# Reshaping a nanobody interface on a UPF0235 protein

The target was FHS83_001546, a UPF0235 family protein from Alphaproteobacteria. Its site comprised an exposed β-strand near the N-terminus, neighbouring strands and a C-terminal helix.

Target sequence: MDETVTFHVRLTPKGGRDAVEGWETASDGSRHVKARVRAVPEDGKANAALVQLLAKTLGVPKSAIEIVAGATARLKRIEARGENLRARLEAL

Starting nanobody (VHH) sequence: QVQLVESGGGLVQPGGRLRLSCAASGFSIRSVTMQWYRQSPGTERELVAAIKAGSGKTDYGDSVKGRFTISRDNAKTTVYLEMNSLKPEDTATYYCSAEESYLQYWGRGTQVTVSS

Folding the sequences together gives this model.
Amino acid sequence: MDETVTFHVRLTPKGGRDAVEGWETASDGSRHVKARVRAVPEDGKANAALVQLLAKTLGVPKSAIEIVAGATARLKRIEARGENLRARLEAL
Amino acid sequence: QVQLVESGGGLVQPGGRLRLSCAASGFSIRSVTMQWYRQSPGTERELVAAIKAGSGKTDYGDSVKGRFTISRDNAKTTVYLEMNSLKPEDTATYYCSAEESYLQYWGRGTQVTVSS
């Protein structure tokens, strides 16, 4: 059965490469995934690249990844659907 | 694998009662904050009730406070939402959620409809 999981990603657009860089702990103790994409931030291009990158990293189709909050912010909330997502996310 | 399965939704008249259940597997419900959210079409999910890891302290959305009660049965790994004095405004899909420090898990939801 599929899990449905939400988590946070901090995205750096125009970052020279498309990469998921692991978990980072913020000063308030909250945790997020660091990610970068080559794509520019304009016209949703960085967001589309992020969705594609996360789908590849987690082994799910793009339709299984959604930005549910923070579309115009560096810190975004992501919903993912798929099998074994807890384990895959913890391994980043 | 984490799974959350809601049940107990249905159609009730205004002033009625329902009890929702959320059967949890793949983790200990004592170790995470368990929550109920609801969502009507065209709106964002809103927090209805929460029961904190460890302490078991409860918290409620303002619109349901005094009418709804969240509880848990750790032996059955099940969380409940007792809903009293139901109103048409309570009509929504109700979702069970489990919140760890950086991951939040969701069930598929159960429909509650309050109508004459």

All structures and binding effects here are model predictions, and experiments might disagree. Numbering is sequential along each chain and follows no antibody scheme.

In the starting model, binder Q104 and W106 made backbone hydrogen bonds with target T6 and T4. Binder L103 lay against target V5, F7, W23, R86 and L89, while binder E100 formed a salt bridge with target R86. Each variant was built from, and compared with, the incumbent, the best design up to that point. Substitutions always refer to the binder.

## CDR1 and the strand pairing

Following F27W, predicted affinity decreased relative to the incumbent. F27, in CDR1, had only grazed target R86, and the tryptophan variant could not be placed reliably on the target. The larger ring may have fitted poorly within the binder's own loop.

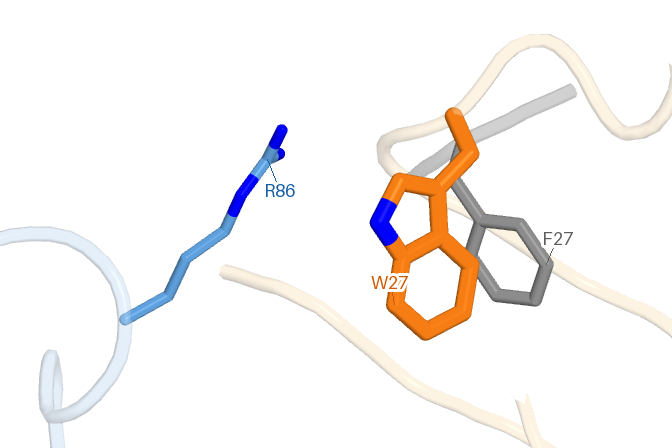
F27W beside target R86, with the old side chain in gray, the new one in orange and target residues in blue. In every panel, a dashed line is a polar contact in that particular model; some don't hold up in repeat predictions, and the text doesn't count them.

Under the F27Q and Q104Y variant, the modelled interaction was strongly disfavoured. Q104, in CDR3, had paired with the backbone of target T6 and hydrogen-bonded to target R77. No dependable binding geometry emerged afterwards, and the blame could not be divided between the substitutions.

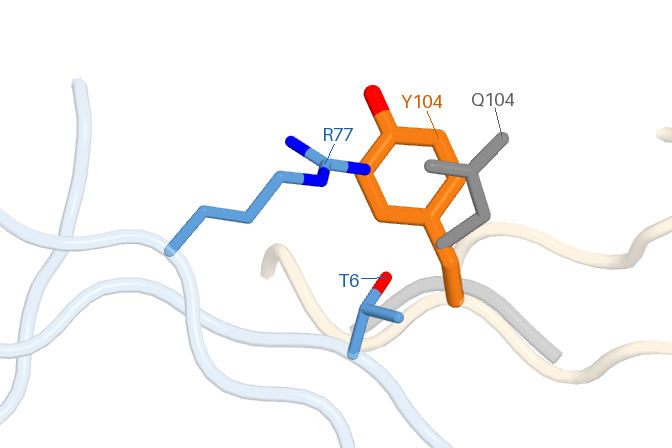
Q104Y with target T6 and R77.

## CDR3 and the surface around target W23 and R31

With Y102W in place, the binder was predicted to bind more tightly. Y102 had rested against target W23 and R31. Tryptophan kept those contacts and reached R86, L89 and E90 on the helix, although binder L103 lost touch with W23. The broader ring plausibly helped by spanning strands and helix, and this variant became the incumbent.

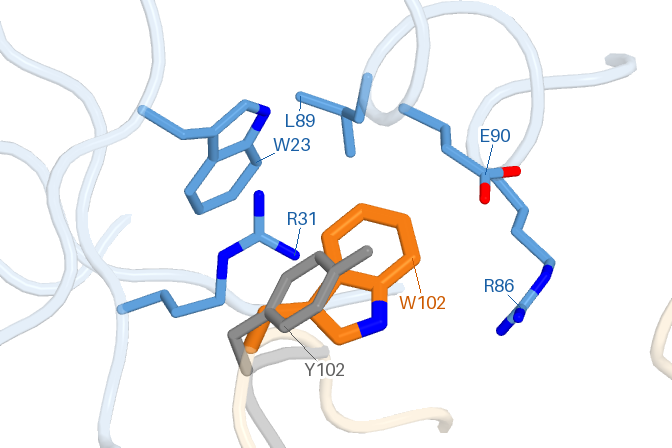
Y102W among target W23, R31, R86, L89 and E90.

Under G54K and W102G, computed affinity moved upward. Position 54, in CDR2, had no persistent target contact before or after. Glycine gave up the tryptophan's packing, but backbone hydrogen bonds appeared from binder S101 to target R31 and from binder G26 to target R86. Glycine's flexibility may have let the loop settle differently, though neither substitution was tested alone. Both were carried forward.

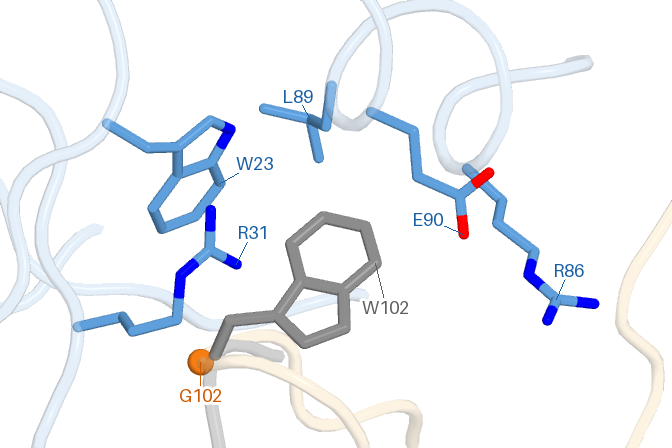
W102G with target W23, R31, R86, L89 and E90.

S101E with G102F appeared to impair predicted binding severely. Phenylalanine lay against target W23, R31 and E90, while E101 leaned on R31 without serine's backbone hydrogen bond. Added packing and a charge complementary to arginine were evidently not enough.

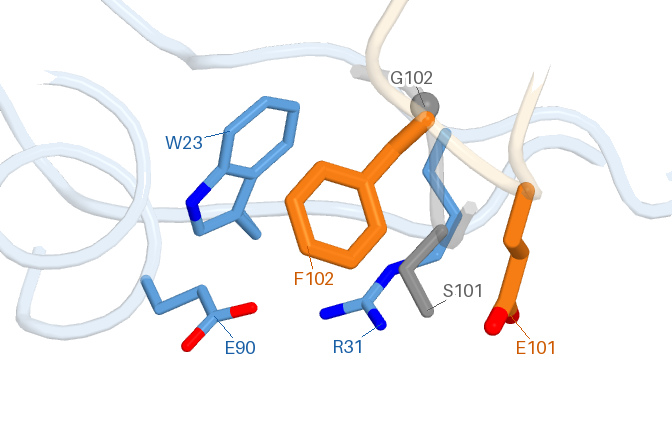
S101E and G102F near target W23, R31 and E90.

## The edge of CDR3 and target R86

Variant Y105L gave a predicted affinity loss. The CDR3 tyrosine had lain against target V5 and R86, whereas leucine touched E3 instead, and binder G26 lost its bond to R86. A flat ring probably suited the space between valine and arginine better than a branched chain.

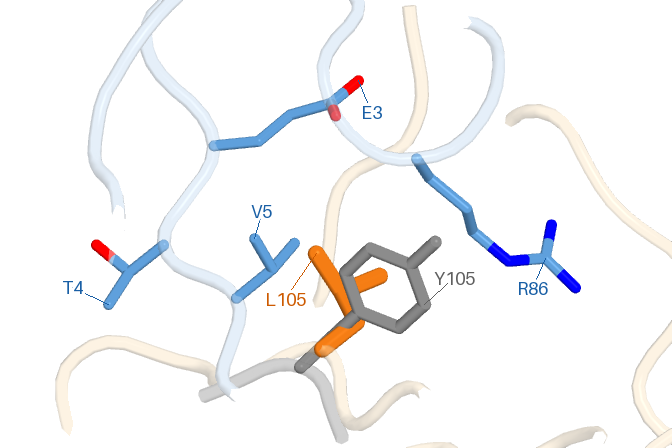
Y105L with target E3, T4, V5 and R86.

Following F27L, predicted affinity was about the same, and the incumbent stayed. Leucine brushed target R86 much as phenylalanine had, suggesting that this position did not need an aromatic ring.

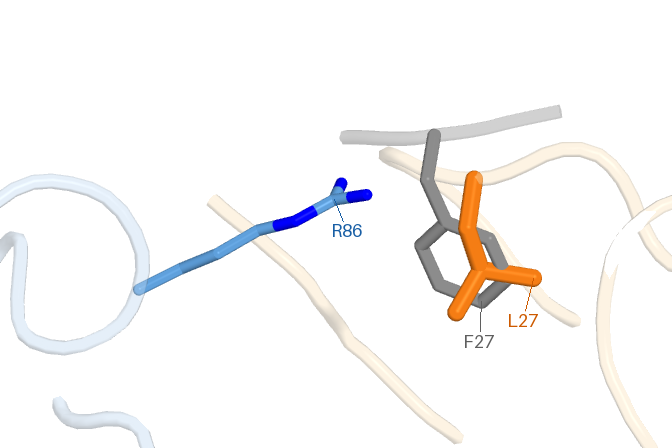
F27L beside target R86.

Under S101R and G102F, the modelled interaction was heavily disfavoured. Phenylalanine again met target W23 and R31, but R101 had no lasting contact and the backbone bond to R31 disappeared. Charge repulsion was possible, yet the acidic S101E had also fared badly alongside G102F, so the shared phenylalanine or the lost bond seemed a likelier cause.

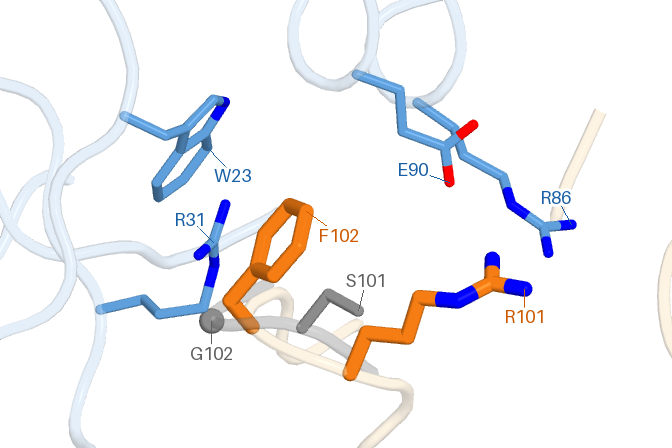
S101R and G102F near target W23, R31, R86 and E90.

With F27Y and S101G in place, the binder was expected to bind far more loosely. Y27 still only skimmed target R86, and G101 kept the backbone bond to R31. The losses lay elsewhere: binder V2 no longer rested against target E3 and R86, and binder G26 lost its bond to R86. Either substitution might have shifted the loops.

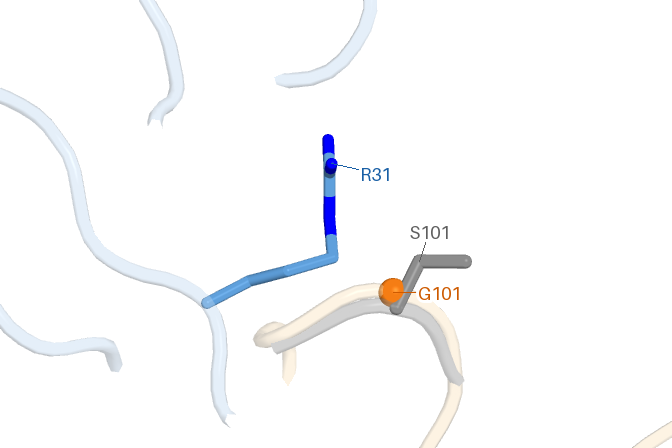
S101G beside target R31.

Under F27D, computed affinity moved sharply downward. D27 gained a backbone hydrogen bond to target R86 but formed no salt bridge, while the G26 bond and the packing of binder V2 against target E3 were lost. Phenylalanine here commonly supports the CDR1 fold, a role that a small, charged side chain would fill poorly.

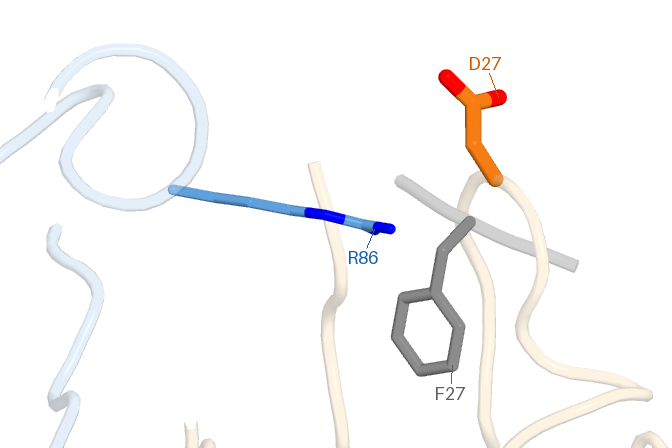
F27D beside target R86.

F27G with G102E appeared to impair predicted binding greatly. Both original residues had touched the target only lightly, and the variant could not be positioned with confidence, so contacts offered no explanation.

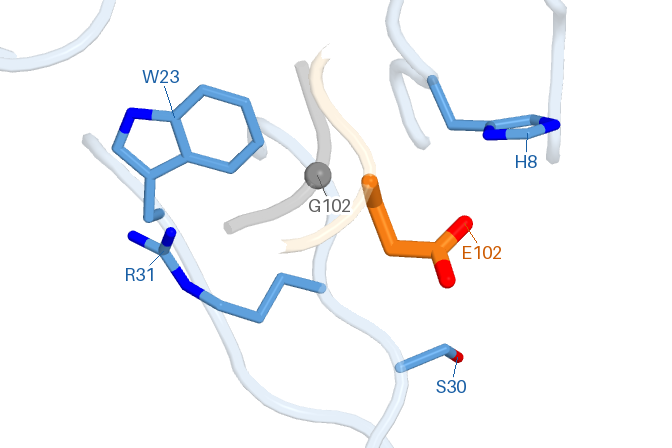
G102E near target H8, W23, S30 and R31.

Variant Y105V gave a predicted loss of affinity. Valine kept contact with target R86 but not V5. Binder L103 also left V5, and the G26 bond to R86 disappeared. Like leucine, valine seemed unable to cover both of the ring's partners.

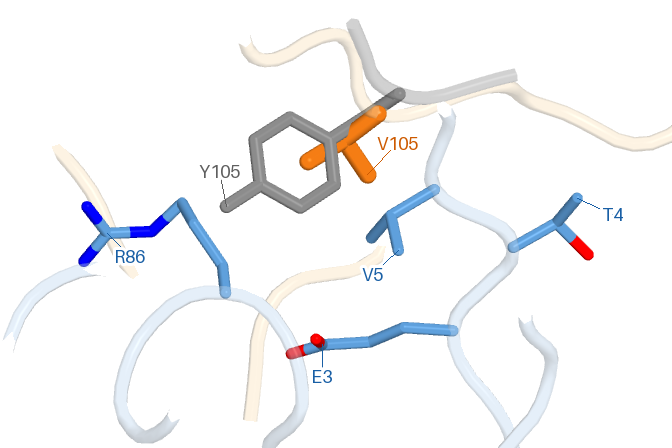
Y105V with target E3, T4, V5 and R86.

## The hydrophobic patch and its rim

Following L103R and Q104N, predicted affinity decreased steeply. L103 had nestled among target V5, F7, W23 and L89, with Q104 paired to the T6 backbone, and the variant yielded no trustworthy complex. Burying a charge in that nonpolar patch was probably costly, though the shortening of Q104 may have contributed.

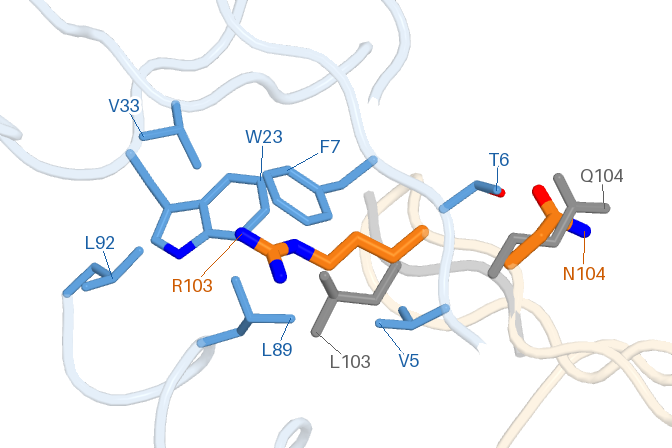
L103R and Q104N laid onto the earlier design's pose, near target V5, T6, F7, W23 and L89.

Under the G102I variant, the modelled interaction was strongly disfavoured. Isoleucine added packing against target W23, R31 and E90, but both the S101 bond to R31 and the G26 bond to R86 were lost. Bulk alone was a poor explanation, since tryptophan had improved on tyrosine. More likely, the loop arrangement reached with glycine could not accommodate a stiff, β-branched residue.

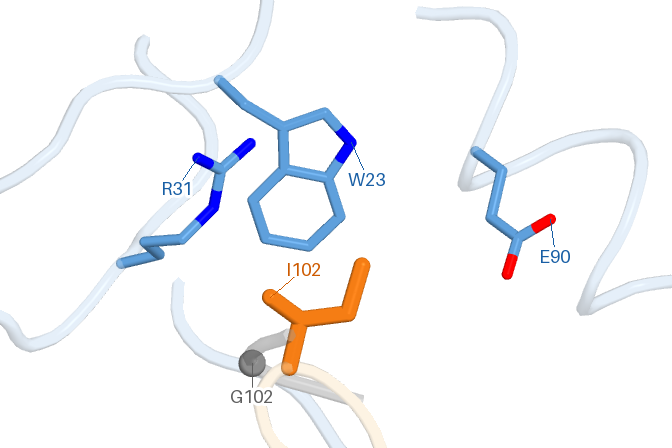
G102I with target W23, R31 and E90.

With S101D and Y105A in place, the binder was predicted to bind much more loosely. Aspartate lay against target R31 without the backbone bond. Alanine only grazed target T4 and V5, leaving R86, and the G26 bond vanished too. This fitted the earlier costs of removing the ring, although S101D may have added to the damage.

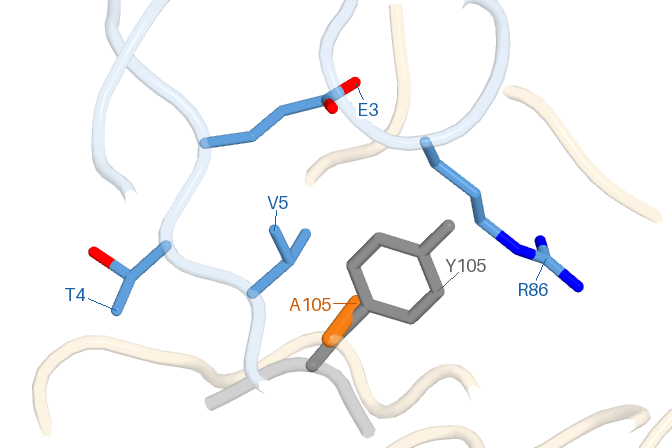
Y105A with target E3, T4, V5 and R86.

Under A53P and Y105F, computed affinity moved upward. Position 53, in CDR2, made no consistent target contact as either residue. F105 kept the ring against target V5 and R86 and also reached E3. Tyrosine's hydroxyl, whose bond to R86 had apparently lapsed with G54K and W102G, seemed dispensable. Proline might have helped by stiffening CDR2, so the credit could not be assigned. Both substitutions entered the incumbent.

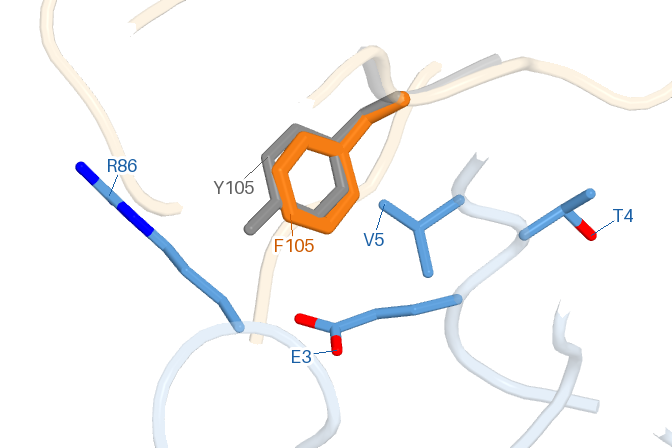
Y105F with target E3, T4, V5 and R86.

G26S with S101T appeared to impair predicted binding. Threonine kept the backbone bond to target R31 and added another hydrogen bond to it. However, S26 in CDR1 lacked glycine's backbone bond to target R86, and binder F105 slipped away from target E3. These losses may have outweighed the gain.

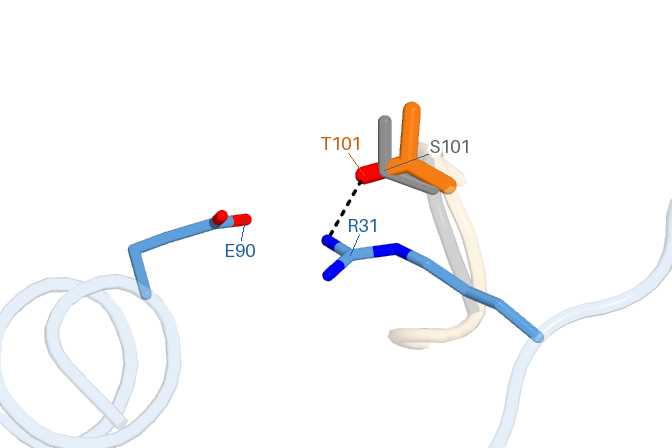
S101T near target R31 and E90.

## The whole interface

The best design overall carried A53P, G54K, Y102G and Y105F. It was predicted to bind far better than the starting nanobody, with a confidently modelled interface.

Final sequence: QVQLVESGGGLVQPGGRLRLSCAASGFSIRSVTMQWYRQSPGTERELVAAIKPKSGKTDYGDSVKGRFTISRDNAKTTVYLEMNSLKPEDTATYYCSAEESGLQFWGRGTQVTVSS

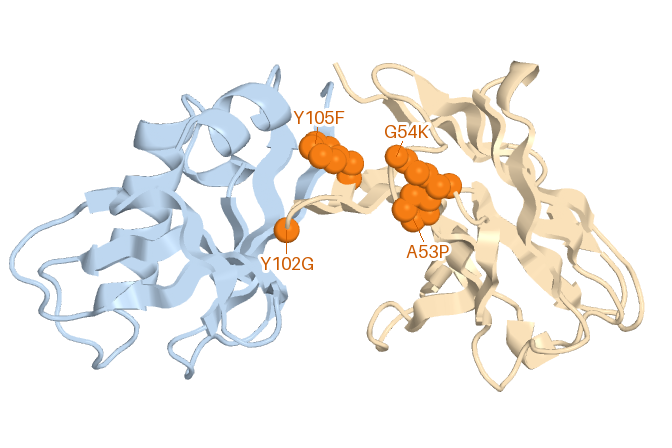
The final complex, with the target in pale blue, the binder in pale orange and side chains that differ from the start as orange spheres.

The predictions favoured a binder that paired with the target's strand at T4 and T6 through W106 and Q104, and filled the V5, F7, W23 and L89 patch with a nonpolar residue such as L103. They favoured an aromatic ring at binder position 105, against target V5 and R86, and a moderately sized hydrophobic residue, phenylalanine or leucine, at 27. Target R86 was engaged by the E100 salt bridge and the G26 backbone, and target R31 by the S101 backbone, with glycine at 102 in the preferred arrangement.

The models argued against small, polar or oversized residues at 27, aliphatic residues at 105 and, once G102 was established, the larger replacements tried there. Charges at 101 or 103 also fared badly, though only in paired substitutions. Extra side-chain contacts were not favoured when they came at the cost of the backbone hydrogen bonds to the target's arginines.